A proline on a strand of the target, a PRC-barrel domain-containing protein from Candidatus Woesearchaeota, lies where two helices of an 86-residue minibinder come to rest. In the starting design, the binder surrounds it with a tyrosine, a methionine and a phenylalanine.

Target sequence: MKNISETYDMKVFTDQGAYFGDVNEAMVTATKVTGWRIKATRGSYLTRVIQNAKGVIVPHQLVQSIGDIMIINKAAVPSTREDDGQEQVDMTEHPSED

Starting binder: SKLKRLYEKLAPRLERRAVRIIKNNSRSVIKRKLKRVLRKYERIVERELSDEEDREMFKEFLKSQIQFLYEMFFGGGGGDGEIDLN

The two are predicted to dock like this:
């Protein structure tokens, strides 16, 4: 168990072991932590793919563990290539709700 | 949890749609279309989630994803890699 202050500048890795960035701030409500803003740092994934962004939001539900480092689910990592050569969703803008 | 499932379902769809918009339009059109897509996905979030705190976090995630993708294509150009998604 960690205090929020202990998470500042904590290193963040994906569940595949890639260094993603460092914790910049926790995002909270009156009752819970909801997410995390992760900043780009030297040698991190975020630095390789962005330069001037404030960072990336990771929902707390995609954080797998918080210890000496933070581990995040790969689904929280933005990517321009997600398909494995298969189509997952046929509809792009109209979920069949009407 | 259903929050995690919704993130995993919507994130790839948002990325694919945003990348398609970025690659096929002029810069000014891109910003308008990305705002429209964001609002559409925010409505999905409001419909699928009942917890206000979960809705807010999911909306911030959606914004962050679009901003990241925009920066990937337009970053490094002296500050024009940021988009206002208000």
């Amino acid at each position: 168990m960690k205090n929020i202050s202990e998470t500042y500048d904590m290193k963040v890795f994906t569940d595949q072991g890639a260094y993603f960035g460092d914790v910049n701030e926790a995002m909270v409500t009156a009752t819970k932590v909801t997410g995390w803003r992760i900043k780009a740092t030297r040698g991190s994934y975020l630095t390789r793919v962005i330069q001037n962004a404030k960072g990336v939001i990771v929902p707390h539900q995609l954080v797998q563990s918080i210890g000496d480092i933070m581990i995040i689910n790969k689904a929280a990592v933005p990517s321009t290539r997600e398909d494995d050569g298969q189509e997952q969703v046929d509809m792009t803008e109209h979920p069949s709700e009407d | 949890s259903k929050l995690k499932r919704l993130y995993e379902k919507l994130a790839p769809r948002l990325e694919r749609r945003a990348v398609r918009i970025i690659k096929n339009n002029s810069r000014s059109v891109i910003k308008r279309k990305l705002k429209r897509v964001l609002r559409k996905y925010e409505r999905i979030v409001e419909r699928e989630l009942s917890d206000e705190e979960d809705r807010e976090m999911f909306k911030e995630f959606l914004k962050s994803q679009i901003q990241f993708l925009y920066e990937m294509f337009f970053g490094g150009g002296g500050g024009d890699g940021e988009i206002d998604l208000n």

All structures and binding outcomes here are computed predictions, not measurements. Each round makes one or two swaps in the baseline, the best binder so far, and swaps carry forward only if the result improves on it.

## Round 1: Leu3Ile

Leu3, in the binder's first helix, rests against target Gln61. Once Leu3Ile is made, the predicted interaction is severely undermined. The binder can no longer be placed reliably, which suggests that branching next to the backbone suits this helical position poorly.

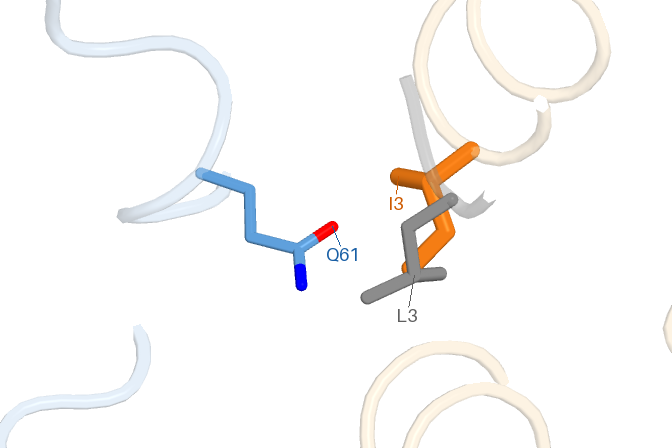
Leu3Ile beside target Gln61, with the old side chain gray, the new one orange and the target blue. The close-ups each come from a single predicted structure, whose polar contacts are dashed; the description keeps to bonds found in a majority of the models.

## Round 2: Arg47Thr and Ser64Gln

Arg47, in the second helix, has no steady partner on the target, while Ser64, in the third, hydrogen-bonds to the backbone of target Ile57. The expectation is that these swaps greatly weaken binding. No dependable complex emerges, and neither swap can be blamed alone.

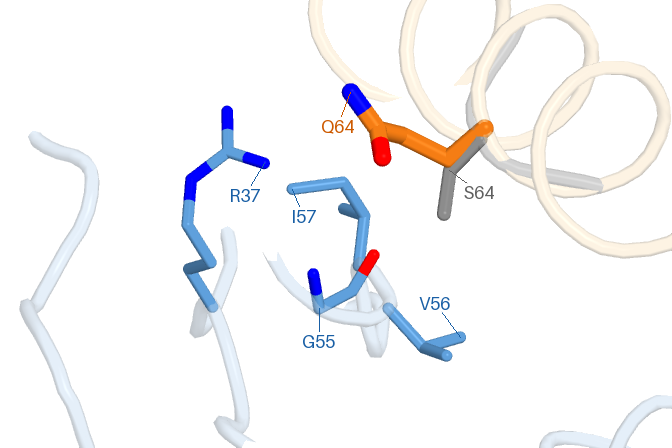
Ser64Gln overlaid on the baseline pose, near target Val56 and Ile57.

## Round 3: Glu71Lys

Glu71, in the third helix, hydrogen-bonds to the backbone of target Gln51. With Glu71Lys, affinity is predicted to fall steeply. The binder's placement becomes uncertain, perhaps because lysine reverses the charge and cannot accept a hydrogen bond.

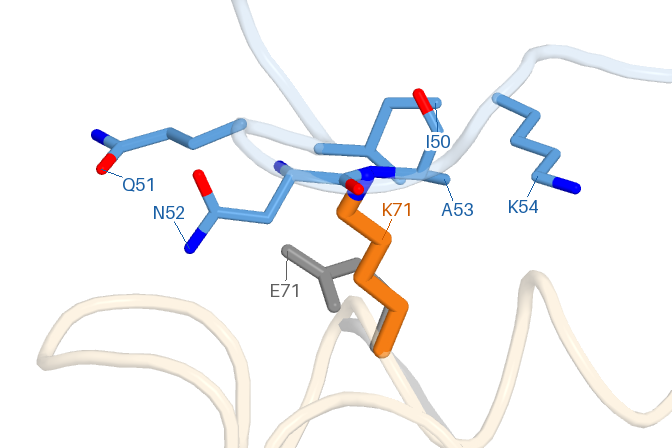
Glu71Lys overlaid on the baseline pose, near target Ile50, Gln51 and Lys54.

## Round 4: Arg17Ser and Glu53Ala

Arg17, in the first helix, makes no lasting target contact. Glu53, in the third, hydrogen-bonds to target Thr29 and forms a salt bridge with target Lys32. The pair leaves predicted affinity greatly diminished versus the baseline, without a clear binding geometry. Alanine can make neither polar link, a plausible cause, though Arg17Ser may contribute.

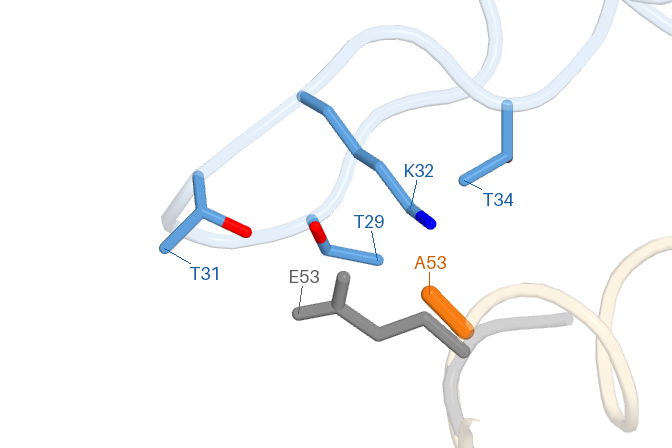
Glu53Ala overlaid on the baseline pose, near target Thr29, Thr31 and Lys32.

## Round 5: Met57Tyr

Met57, in the third helix, lies across the target's strands at Met27, Thr34, Gly35 and Pro59. The Met57Tyr form is predicted to perform far worse than the baseline. It finds no convincing fit, possibly because a rigid ring cannot follow this surface as flexible methionine does.

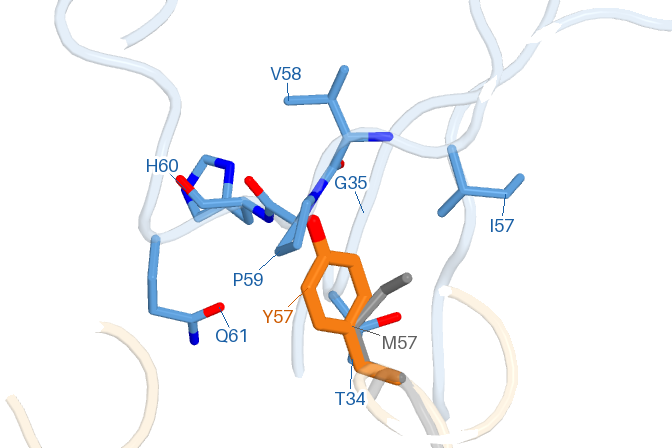
Met57Tyr overlaid on the baseline pose, near target Thr34, Gly35 and Pro59.

## Round 6: Asp51Trp and Ser64Phe

Asp51, in a binder loop, forms a salt bridge with target Lys32, and Ser64 touches target Ile57 and bonds to its backbone. Once both swaps are made, the modelled interaction is strengthened, and this design becomes the baseline.

The binder shifts, bringing its Leu69 against target Pro78. Trp51 has no steady partner and Phe64 only grazes target Ile57, so the gain may come from the new seating. This round alone cannot apportion the credit.

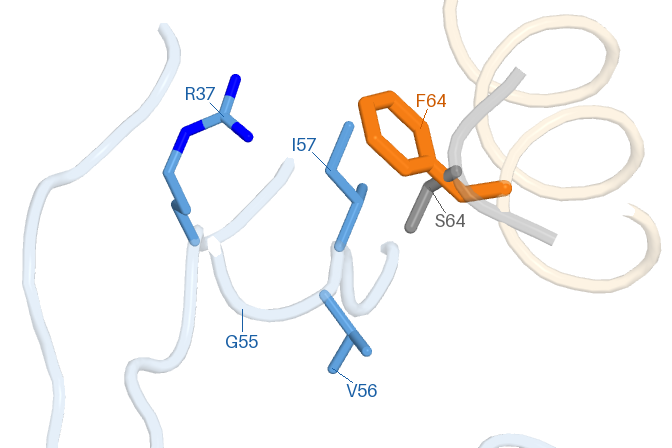
Ser64Phe beside target Arg37, Gly55, Val56 and Ile57.

## Round 7: Glu8Gln

Glu8, in the first helix, hydrogen-bonds to target Asn73 in the new baseline. The prediction is that Glu8Gln weakens binding sharply. No reliable arrangement remains. Glutamine keeps the shape but drops the charge, so the carboxylate itself may matter.

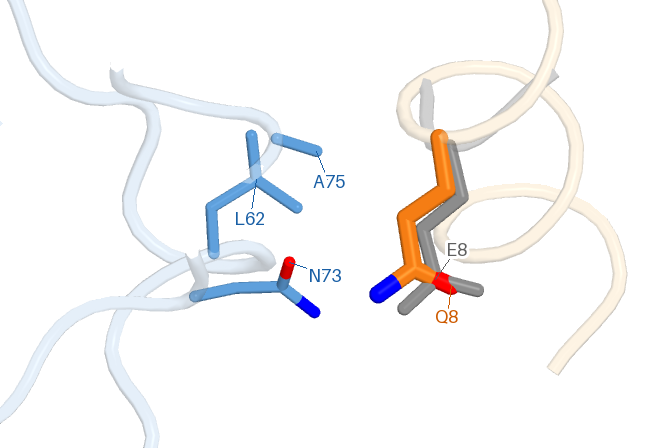
Glu8Gln overlaid on the baseline pose, near target Leu62, Asn73 and Ala75.

## Round 8: Leu6Phe

Leu6, in the first helix, has no consistent contact with the target. With Leu6Phe, affinity is expected to decrease greatly. Phe6 makes no steady contact either, but the binder moves, and its Glu53, Asp54 and Met57 lose contacts with target Thr29, Lys32 and Ile57, respectively. The larger ring may disturb how the binder's helices fit together.

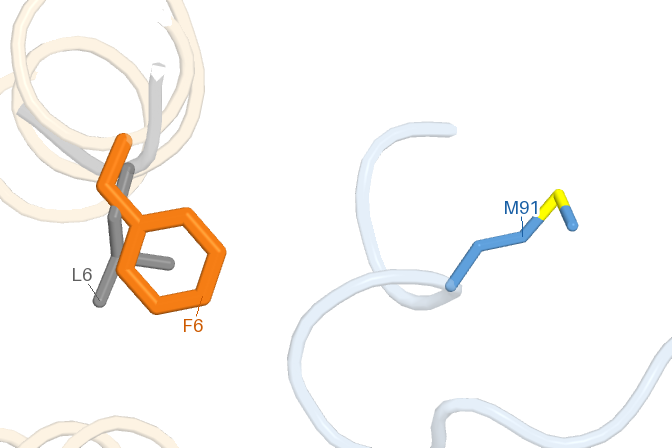
Leu6Phe with target Met91.

## Round 9: Arg17Tyr

Binder Arg17 now forms a salt bridge with Glu97 in the target's acidic tail. Arg17Tyr leaves predicted affinity about the same and is not kept. Tyr17 leans on target Pro95, and binder Met72 picks up target Val49, so new packing may offset the lost charge pair.

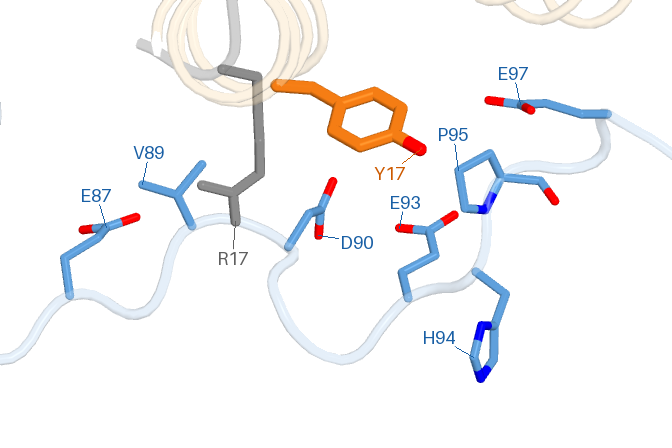
Arg17Tyr near target Glu93, His94, Pro95 and Glu97.

## Round 10: Trp51Asp

Trp51 has no regular target partner, and this swap restores the starting residue. The Trp51Asp form is predicted to perform better than the baseline, and replaces it.

Asp51 lightly touches target Lys32. Binder Met72 gains target Val49 and binder Glu82 pairs with target Lys54, while binder Gln65 and Leu69 ease off target Pro78. An acid probably suits the nearby Lys32 better than tryptophan does. Only Ser64Phe now differs from the start, which isolates it as the helpful swap of round 6.

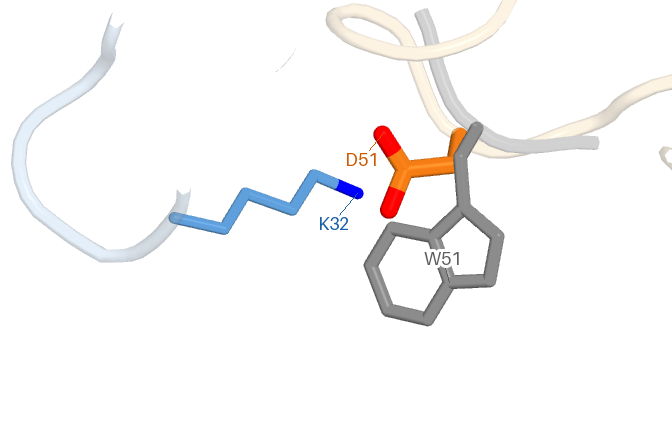
Trp51Asp beside target Lys32.

## Round 11: Gln65Tyr

Gln65, in the third helix, brushes the target from Ala75 to Pro78. Once Gln65Tyr is made, the computed interaction is undermined. Tyr65 presses on target Ala76 and Pro78, and the binder shifts. Its first helix gains contacts with target Asn73 and Ala75, but its Tyr7 leaves target Pro59 and Gln61, and the salt bridge to target Lys54 breaks. The added bulk seems to displace better contacts than it creates.

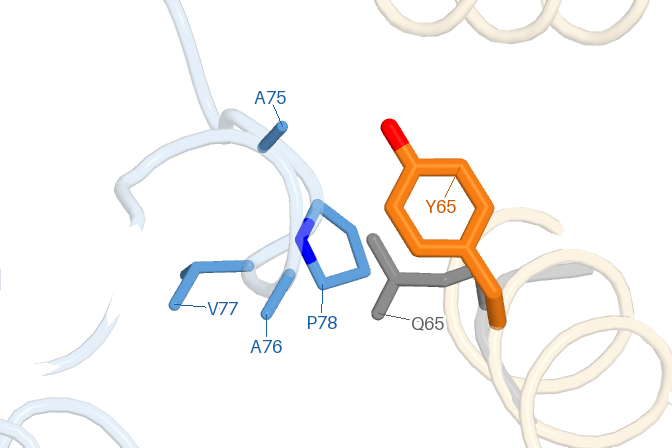
Gln65Tyr near target Ala76 and Pro78, with the old binder overlaid on the new pose.

## Round 12: Phe64Ile

Binder Phe64 sits against target Ile57 in this baseline. The expectation is that Phe64Ile greatly weakens binding. Yet Ile64 touches target Val56 and Ile57, and the binder gains packing at target Leu62 and Pro78. The contacts do not explain the loss.

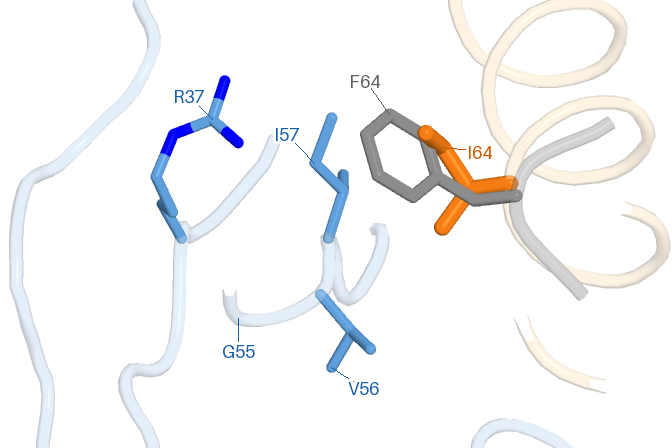
Phe64Ile beside target Arg37, Gly55, Val56 and Ile57.

## Round 13: Glu15Ile

Glu15, in the first helix, skims target Ala75, Val77, Pro78 and Ser79. With Glu15Ile, predicted affinity drops steeply, and the complex is poorly defined. In the starting design this glutamate hydrogen-bonds to the backbone of target Ser79, so the site may need a polar partner.

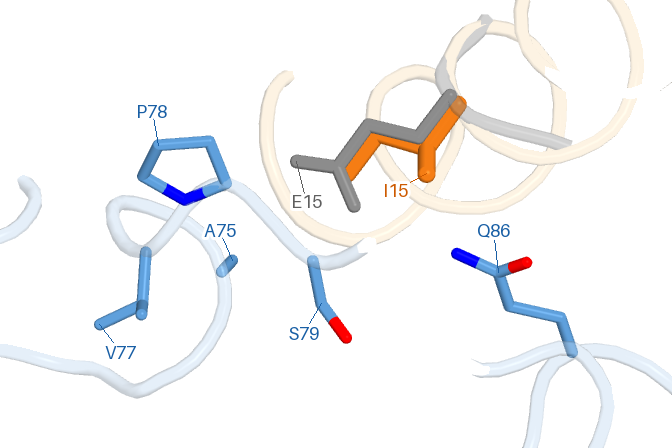
Glu15Ile overlaid on the baseline pose, near target Pro78 and Ser79.

## Round 14: Arg36Asn and Met57Tyr

Arg36, in the second helix, just reaches target Glu97 and Asp98, while Met57 covers target Thr34, Gly35, Ile57 and Pro59. Together the swaps leave modelled affinity greatly diminished, with no trustworthy placement. The result echoes Met57Tyr alone, so the tyrosine is the likelier cause, though the effect of Arg36Asn is unknown.

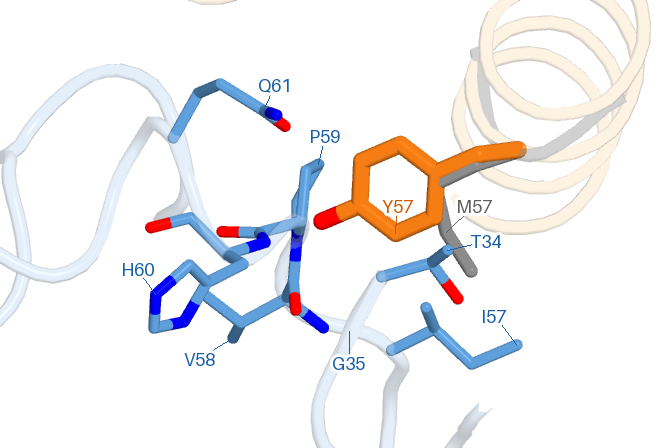
Met57Tyr overlaid on the baseline pose, near target Thr34, Ile57 and Pro59.

## Round 15: Glu71Gln

Binder Glu71 now makes only glancing contact with target Ile50. The Glu71Gln form is predicted to perform better and becomes the baseline. Gln71 lightly touches target Ile50 and Lys54, too small a change to explain the gain. Given lysine's result on the starting design, a neutral polar group may suit this loop better than either charge.

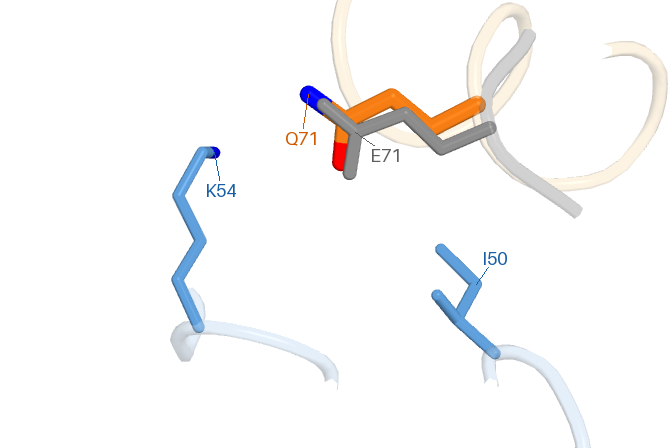
Glu71Gln beside target Ile50 and Lys54.

## Round 16: Phe68Leu

Phe68, in the third helix, nestles among target Leu46, Val49, Ile50, Ala53, Val56 and Pro78. Once Phe68Leu is made, the predicted interaction is weakened. Leu68 keeps only target Ile50 and Pro78. Binder Leu69 also reaches that proline, but binder Met72 loses target Ile50. Leucine is probably too small to fill this hydrophobic pocket.

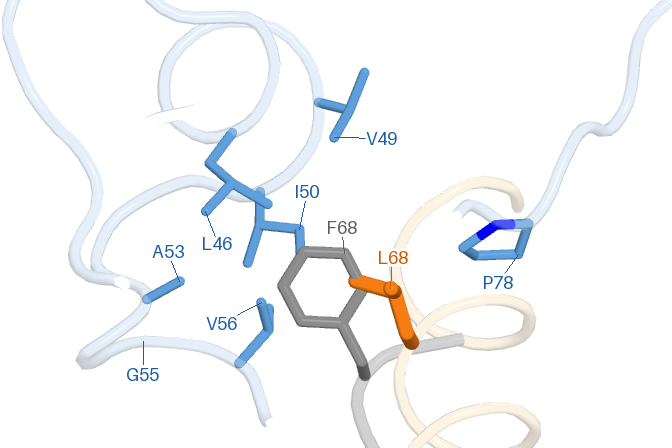
Phe68Leu among target Leu46, Val49, Ile50, Val56 and Pro78.

## What the target wants

The best design is that of round 15. It carries Ser64Phe and Glu71Gln and is predicted to bind far better than the start.

Final binder: SKLKRLYEKLAPRLERRAVRIIKNNSRSVIKRKLKRVLRKYERIVERELSDEEDREMFKEFLKFQIQFLYQMFFGGGGGDGEIDLN

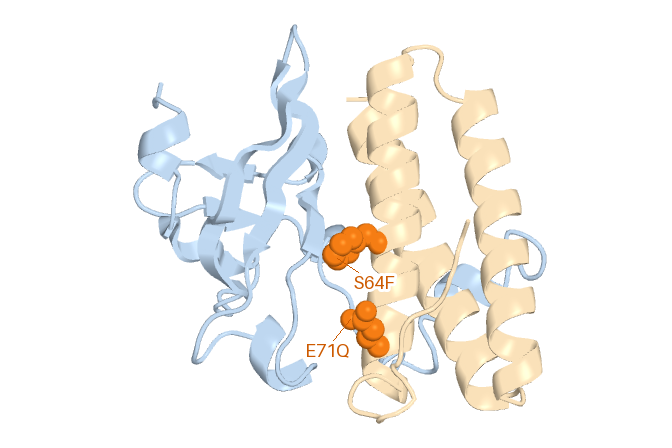
The final complex, with the target pale blue, the binder pale orange, and the Ser64Phe and Glu71Gln side chains as orange spheres.

The predictions favor a closely fitted hydrophobic face on the binder's third helix: flexible Met57 across the target's strands, aromatic Phe64 against target Ile57, and aromatic Phe68 in the pocket around target Val49, Ile50 and Val56. In the first helix, they prefer leucine to isoleucine at position 3. Binder Tyr7 and Phe61 on target Pro59, and binder Met72 on target Val49, extend the packing, though no swap tests them.

Around this face they favor polar groups. Binder Asp51, Glu53 and Asp54 engage the target from Thr29 to Lys32, Glu8 and Glu15 hydrogen-bond to target Asn73 and Ser79, and neutral glutamine suits binder position 71. Binder position 17 accepts either arginine or tyrosine.

The predictions disfavor the aromatic rings tried at binder positions 6, 51, 57 and 65, smaller aliphatic replacements for Phe64 and Phe68, lysine at 71, and removal of the acids at 8 and 15. Extra contacts alone are a poor guide, since a swap can add several and still lower predicted affinity.